Substitutions in a nanobody against a bacterial HIT family protein

The target was a bacterial HIT family protein: MSDDVFCRIISGELPCRKIYEDEHTLVFLDAADDVDGHTLVIPKKHVKNILDCDKETLAHVIETVQKVAKHYVDDCGWGGVDVMNANEPCAGQTVFHLHFHLVPRKADDGLPSFPKYTGTKLSKDELWQSLKMV

The starting nanobody, numbered sequentially rather than by an antibody scheme: QVQLVESGGGLVQAGGSLRLSCAASRSISKNAWIGWYRQAPGKQRELVADILGEDMINYADSVKGRFTIARDNAKNTAYLQMNSLKPEDTAVYYCNAILLGWRYEDLWGQGTQVTVSS

The two are predicted to dock like this:
Amino acid sequence: MSDDVFCRIISGELPCRKIYEDEHTLVFLDAADDVDGHTLVIPKKHVKNILDCDKETLAHVIETVQKVAKHYVDDCGWGGVDVMNANEPCAGQTVFHLHFHLVPRKADDGLPSFPKYTGTKLSKDELWQSLKMV
Amino acid sequence: QVQLVESGGGLVQAGGSLRLSCAASRSISKNAWIGWYRQAPGKQRELVADILGEDMINYADSVKGRFTIARDNAKNTAYLQMNSLKPEDTAVYYCNAILLGWRYEDLWGQGTQVTVSS
């Protein structure tokens, strides 16, 4: 038995409401009651988050995210899809197995898409110089 | 803080029945996983049964047809009906609840002893 809840779902120890599955990925409805259609897309390979994920696994996961999001819009009548991913506890990650959240949206559904932030502490030039890749 | 309390264990003769209960200290989502695990002395803890929602159920092969898991969300309680008990069912039985969503929680009770005599 694996350590994390998603590995237990992949192994069949825990049932799930499966949406899609292929060789590399599993997609299921999140068990929470927070919003209609809250969906999880996970790799079958155990990787913690995008910070330690290999290129091939990440590509499989992102391709499945796209496939499911298109299905929700094209086939299920949704107007859009939020795609979210948290990496590390300070960003809100609580299950240390890579997962993407999909929340399908409709016009005027009243749901927030972005958090409210309190502004910057450093200038744009300071942030740019510290963050740019060379 | 949610607590899980198991009850209903005890001593029973082979072929008998017991009903275990797992009471949660507060409301748990009907979409949480509720499971029963058991551990015999010197052995690893093993899945007995789990349920997601009202009807997505798994059973270990060793208990299929003899045990039934159910939940009563109005009472925040899950049940394990154990029929046709065998000496090899002797173990400490643990209740587990898994709450997923934006915050993951993995909750365990303290366990209840089931002893099946021949």

All structures and effects on binding described here were computed, and none was tested by experiment.

The first variant combined N96D and Y104H in CDR3, and its affinity for the target was estimated to be far lower than that of the starting design. The binder's Asn96 had only grazed the target's Arg8, whereas Tyr104 had rested against target residues Val5, Thr94 and Val95, with a backbone hydrogen bond to Thr94. The variant could not be placed reliably on the target, and the two substitutions could not be judged separately. The starting design remained the running best.

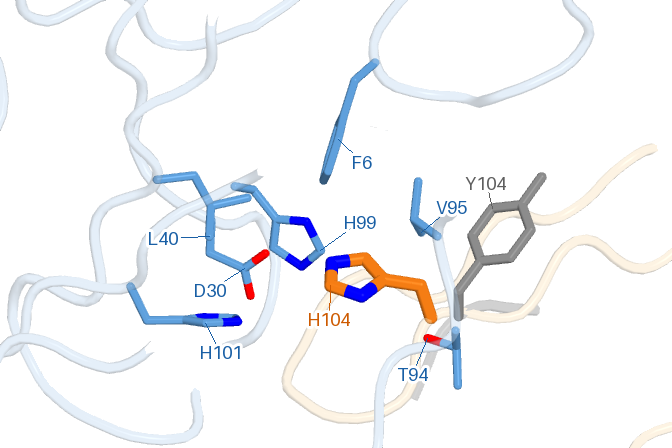
Y104H, with the old side chain in gray, the new one in orange, and target residues including Phe6, Thr94 and Val95 in blue. These views use one predicted model apiece and draw its polar contacts as dashes; a bond that most other predictions lack is treated as absent in the text.

With G53L in CDR2, the nanobody was predicted to bind worse. Its Gly53 had sat just within reach of the target's Arg17, and the leucine variant had no dependable modeled complex. There may have been too little room for a side chain, or the loop may have needed the flexibility of glycine.

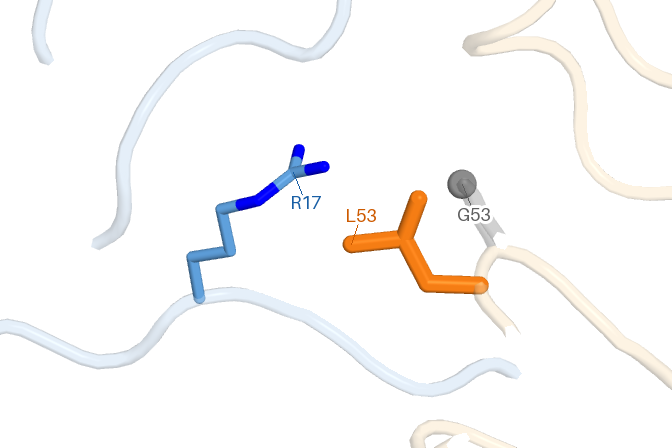
G53L beside the target's Arg17.

Y104R, made alone, seemed in the prediction to hurt binding badly. It put a flexible, charged side chain where an aromatic ring had covered the target's Val5 and Val95, and no trustworthy pose emerged. Those nonpolar valines probably suited the ring better. Losing the binder's Tyr104 might therefore also have accounted for the first variant's result.

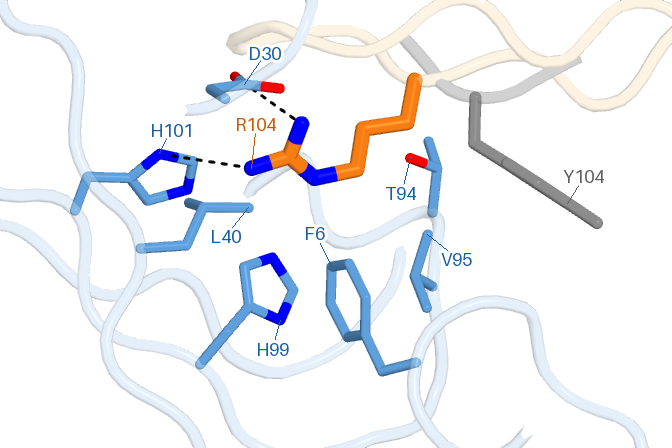
Y104R with target residues including Phe6, Asp30, Thr94 and Val95.

After D50N in CDR2 and L100F in CDR3, the predicted affinity was about the same. The new Asn50 hydrogen-bonded to the backbone of the target's Glu13 and leaned on its Leu14, both of which the aspartate had hardly reached. Phe100 kept the leucine's contacts with target residues Phe6, Asp30 and Leu40 and added Ala31. Elsewhere, the binder's Tyr104 lost its backbone hydrogen bond to the target's Thr94. Gains and losses may have canceled, and the pair was not carried forward.

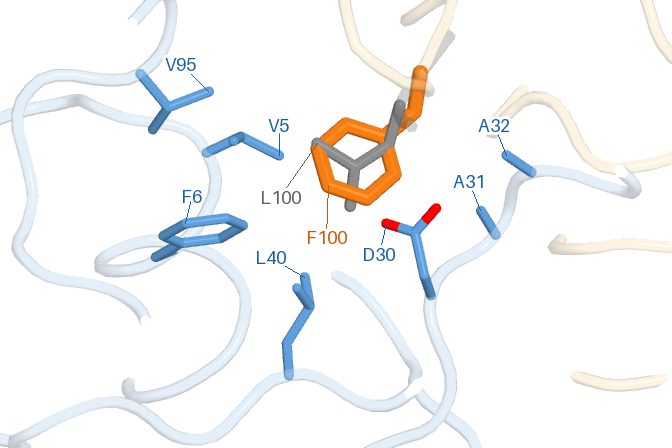
L100F among target residues including Phe6, Asp30, Ala31 and Leu40.

The N31V variant's affinity was estimated to be lower than that of the running best. In CDR1, Asn31 had hydrogen-bonded to the target's Arg17 and Asp33 and touched its Ala31. Valine, whose side chain cannot form hydrogen bonds, found no lasting contact, and the binder's nearby Ser29 lost its own bond to Asp33. This charged patch of the target apparently called for a polar partner.

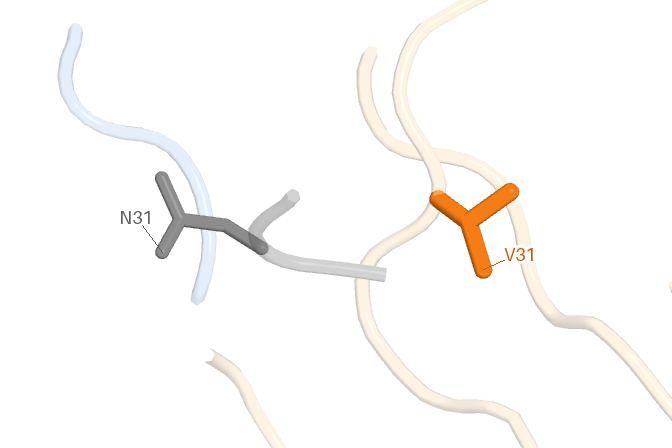
N31V, with the old binder laid onto the new pose and no target residue close enough to be drawn.

When N96D and L100F were made together, the nanobody was expected to bind better. Its Asp96 formed a salt bridge with the target's Arg8, which the neutral asparagine had only brushed. Phe100 lay against target residues Ala31 and Ala32, in place of the leucine's contacts with Phe6, Asp30 and Leu40. Farther along CDR3, Trp102, Arg103 and Tyr104 gained contacts with the target's Val103, Thr94 and Phe6, respectively. Charge pairing and a better-seated loop could both have helped, but neither substitution was tested alone. This variant became the running best, and both were carried forward.

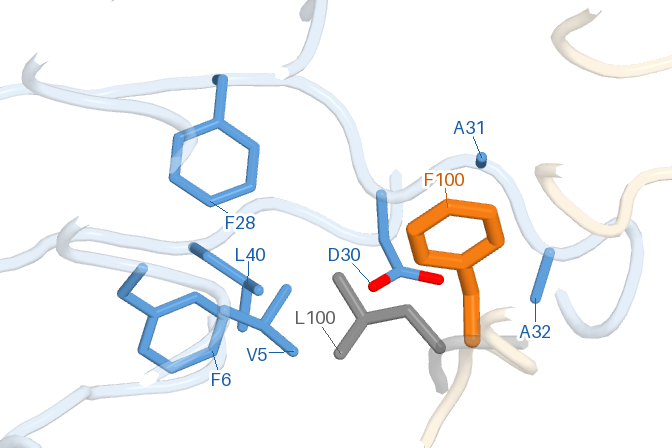
L100F with target residues including Phe6, Phe28, Ala31 and Ala32.

On this new background, Y104Q was computed to hurt binding severely. The binder's Tyr104 had been nestled among target residues Val5, Phe6, Asp30, Leu40 and Val95, hydrogen-bonding to Asp30 and, through its backbone, to Thr94. With glutamine, the complex could not be modeled with confidence. Glutamine can form hydrogen bonds, but it presumably could not fill this largely nonpolar site as tyrosine had.

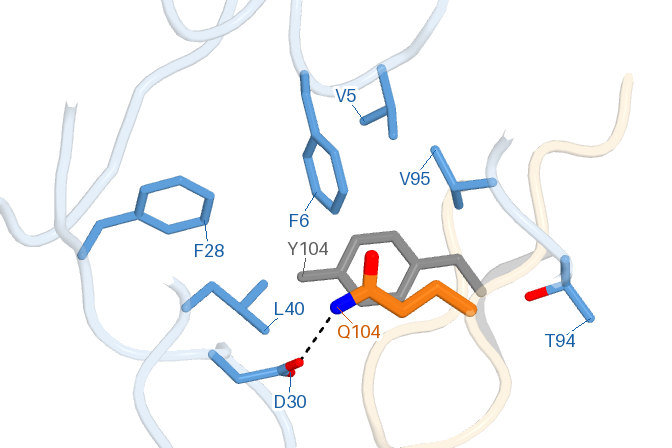
Y104Q amid target residues including Val5, Phe6, Asp30 and Val95.

W102F in CDR3 left the modeled affinity about where it was. Trp102 had hydrogen-bonded to the target's Asp34 and pressed against its His38, Met84, His101 and Val103. Phenylalanine gave up the hydrogen bond but kept that packing and also lay against the target's Asp34 and Val35. An aromatic ring seemed to be enough here, though with nothing gained, the tryptophan stayed.

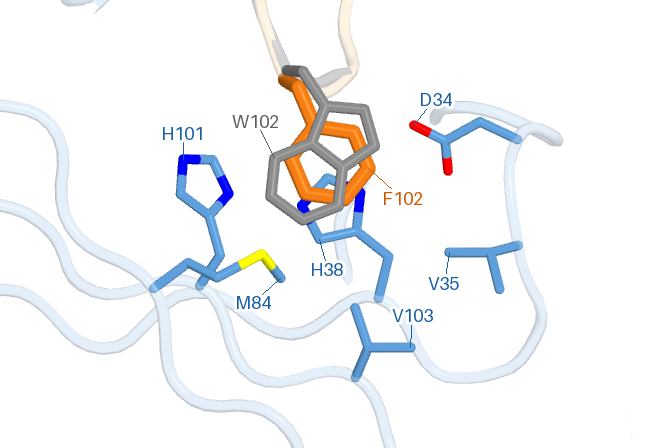
W102F with the target's Asp34, Val35, His38, Met84, His101 and Val103.

For G101F, the estimated affinity fell below that of the running best. Gly101 in CDR3 had made a backbone hydrogen bond to the target's Asp30. Phenylalanine preserved it and added packing against target residues Ile9, Phe28, Asp30 and Ala31, but the nanobody shifted. Its Tyr37, Asp96 and Ile98 lost their respective interactions with the target's Glu13, Arg8 and Val5. Making room for the ring may have cost more than the new contacts returned.

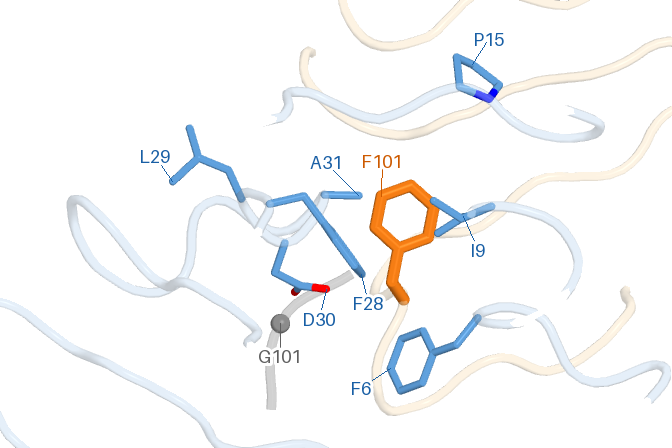
G101F, with the old binder laid onto the new pose, near target residues including Ile9, Phe28, Asp30 and Ala31.

With D106R, the nanobody was predicted to bind far worse. Asp106 in CDR3 had touched the target's Val5 and formed a salt bridge with its Arg8. The variant yielded no reliable pose, but the charge reversal was a likely cause, since it would have turned attraction to Arg8 into repulsion.

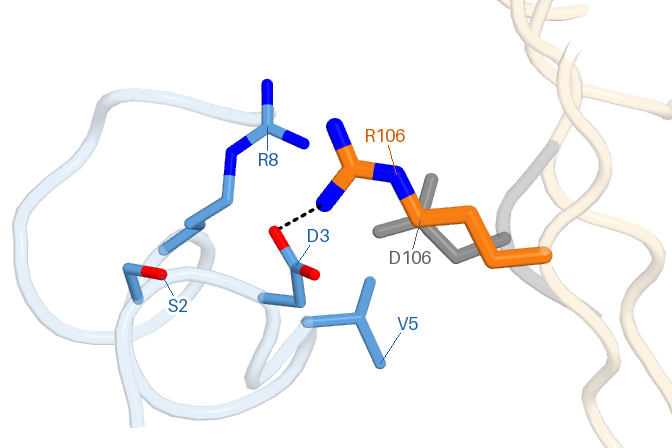
D106R near the target's Ser2, Asp3, Val5 and Arg8.

I34M in CDR1 looked neutral for binding in the prediction. Neither isoleucine nor methionine made a persistent contact with the target, which probably explained why the exchange mattered so little. It was not kept.

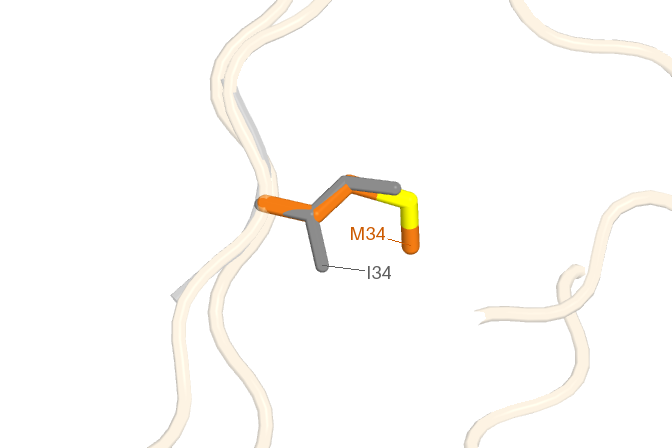
I34M, with no target residue near enough to be drawn.

After W33I, also in CDR1, the predicted affinity was far higher. Trp33 had lain against the target's Leu14 and Pro15, while isoleucine touched only Pro15, so the local contacts did not explain the gain. Nearby, however, the binder's Ser29 gained packing with the target's Ala32 and a hydrogen bond to its Asp33, and the binder's Asn31 recovered its bond to the target's Arg17. The smaller side chain may have let CDR1 settle more closely. The improvement came despite several lost contacts, including the salt bridge from Asp96 to the target's Arg8. W33I joined N96D and L100F in the running best.

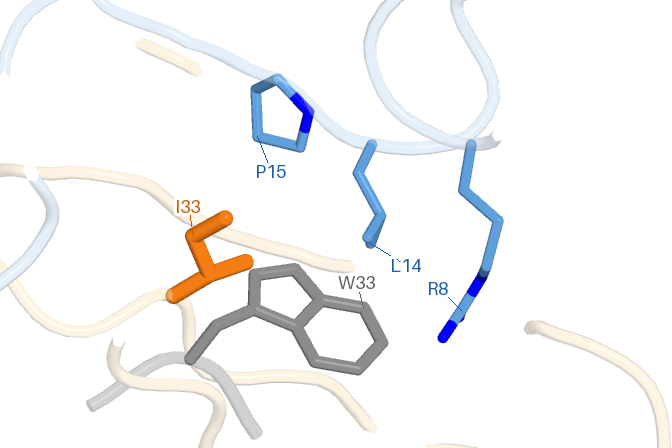
W33I beside the target's Arg8, Leu14 and Pro15.

The F100G variant's affinity was estimated to be far lower than that of the new running best. In that design, the binder's Phe100 had filled a mostly hydrophobic pocket formed by target residues Val5, Phe6, Ile9, Phe28, Asp30, Ala31 and Leu40, and had shared a backbone-to-backbone hydrogen bond with Ala31. Glycine merely skimmed the target from Asp30 to Ala32. The binder's Asp96 regained its salt bridge, but that apparently could not make up for an empty pocket.

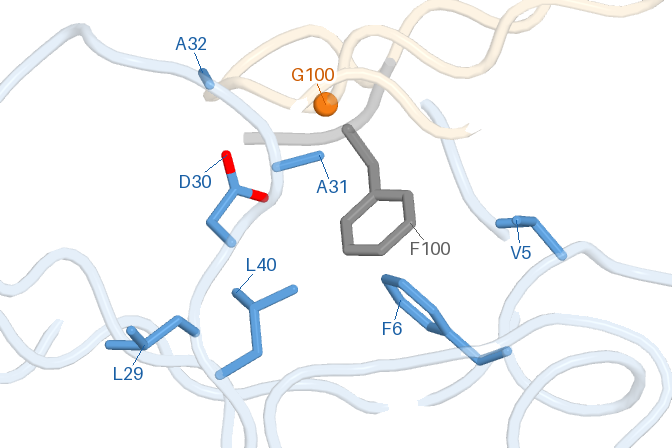
F100G with target residues including Val5, Phe6, Ala31 and Leu40.

With I98R in CDR3, binding was expected to be much worse. Both side chains lay against the target's Leu14, but arginine also brought a positive charge close to the target's Arg8, and the binder's framework residue Tyr37 lost its hydrogen bond to Arg8. As with D106R, repulsion was a plausible cause, and contacts gained farther along CDR3 did not compensate.

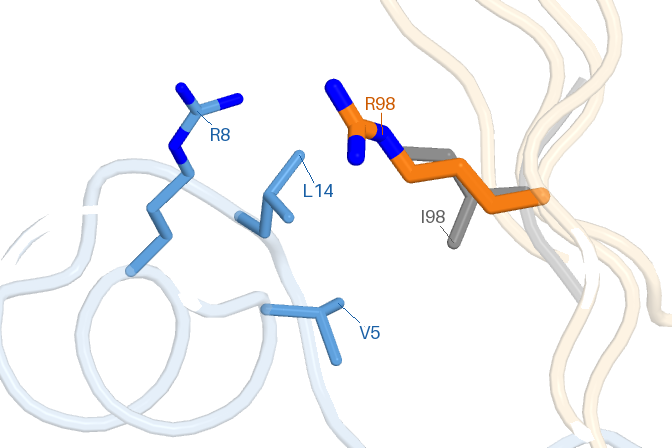
I98R next to the target's Val5, Arg8 and Leu14.

Y104F appeared in the modeling to hurt binding greatly. Phenylalanine retained the tyrosine's packing against target residues Val5, Thr94 and Val95, as well as the backbone hydrogen bond to Thr94. Over in CDR1, Asn31 lost a hydrogen bond to the backbone of the target's Ala32. The result suggested that the tyrosine's hydroxyl mattered, although the contacts did not account for so large a drop.

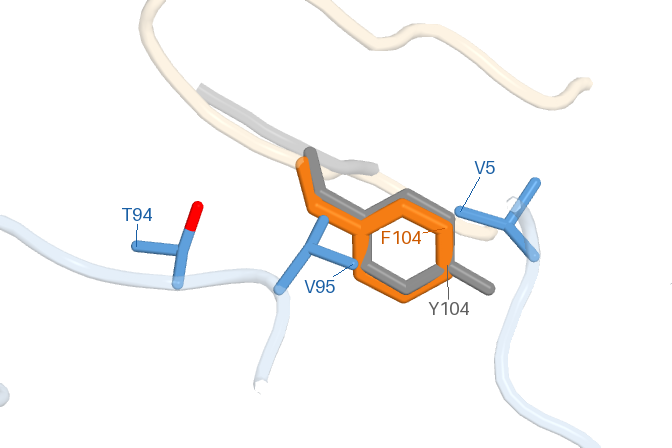
Y104F against the target's Val5, Thr94 and Val95.

After F100G and R103N together, the computed affinity was far lower. The binder's Asn103 made a backbone hydrogen bond to the target's Thr94, which the arginine had scarcely contacted, but Gly100 again left the hydrophobic pocket vacant. Since F100G alone had also caused a large drop, the missing ring was the likeliest cause, and R103N did not rescue it.

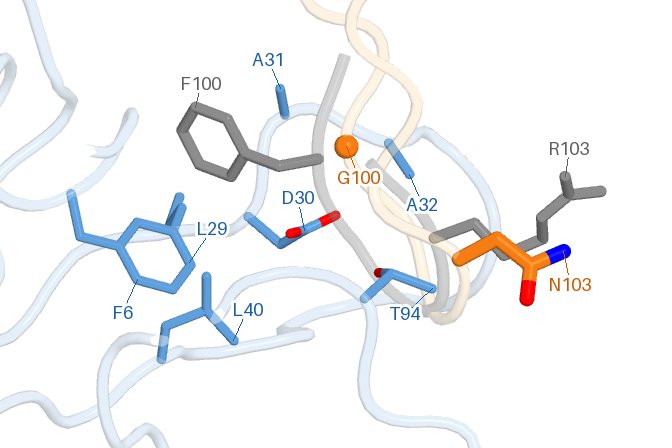
F100G and R103N with target residues including Phe6, Ala31, Leu40 and Thr94.

A variant pairing S29R in CDR1 with L52K in CDR2 had an estimated affinity far below that of the running best. Ser29 had fitted against the target's Ala32 and hydrogen-bonded to its Asp33, while Leu52 had covered target residues Pro15, Cys16 and Arg17. No convincing complex was obtained. Arginine may have been too bulky for the serine's place, or lysine may have been repelled by the target's Arg17, but their effects could not be separated.

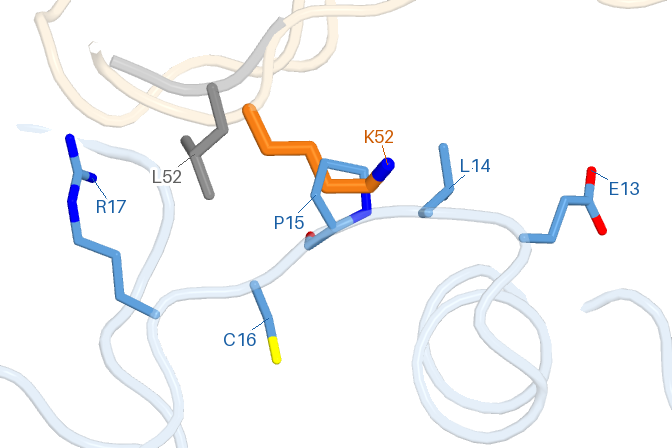
L52K, with the variant laid onto the earlier design's pose, near target residues including Pro15, Cys16 and Arg17.

With F100D and Y104S, the nanobody was predicted to bind far worse, and its position on the target was uncertain. Aspartate offered a charge to the nonpolar pocket around the target's Phe6, Ile9 and Phe28, while serine was probably too small to cover its Val5 and Val95. Either could have been enough, given the earlier single substitutions at these positions.

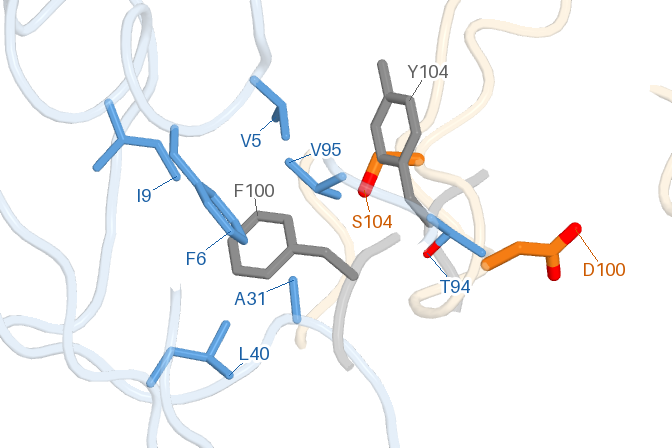
F100D and Y104S, with the variant laid onto the earlier design's pose, among target residues including Val5, Phe6, Ile9 and Val95.

The best design overall carried W33I, N96D and L100F. Its interface was modeled with confidence, and it was predicted to bind far better than the starting nanobody.

Its sequence: QVQLVESGGGLVQAGGSLRLSCAASRSISKNAIIGWYRQAPGKQRELVADILGEDMINYADSVKGRFTIARDNAKNTAYLQMNSLKPEDTAVYYCDAILFGWRYEDLWGQGTQVTVSS

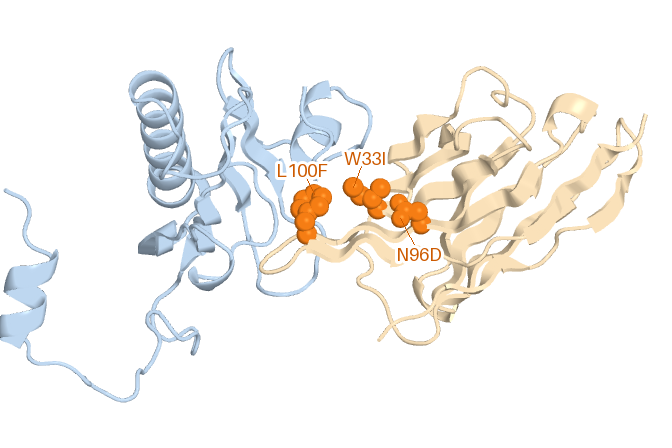
The whole final complex, with the target in pale blue, the binder in pale orange, and the side chains that differ from the start as orange spheres.

Against this target, the predictions favored a CDR3 with three aromatic anchors. Phe100 filled the pocket around the target's Phe6, Ile9, Phe28 and Leu40, where glycine fared far worse. Binder position 102 accepted tryptophan or phenylalanine against the target's His38, Met84, His101 and Val103. Position 104 called for tyrosine over the target's Val5, Thr94 and Val95, as every variant that replaced it, even with phenylalanine, was predicted to bind far worse.

Outside CDR3, the favored binder had small polar residues, Ser29 and Asn31, for the patch around the target's Arg17 and Asp33, with Lys30 adding a salt bridge to Asp33. Beside the target's Pro15, it had Leu52 and, at position 33, isoleucine in preference to tryptophan. The binder's Asp96 was carried along, although its salt bridge appeared dispensable. The predictions argued against bulky replacements for the binder's Gly53 and Gly101, against stripping the rings from positions 100 and 104, and against positive charge at positions 98 and 106, which faced the target's Arg8.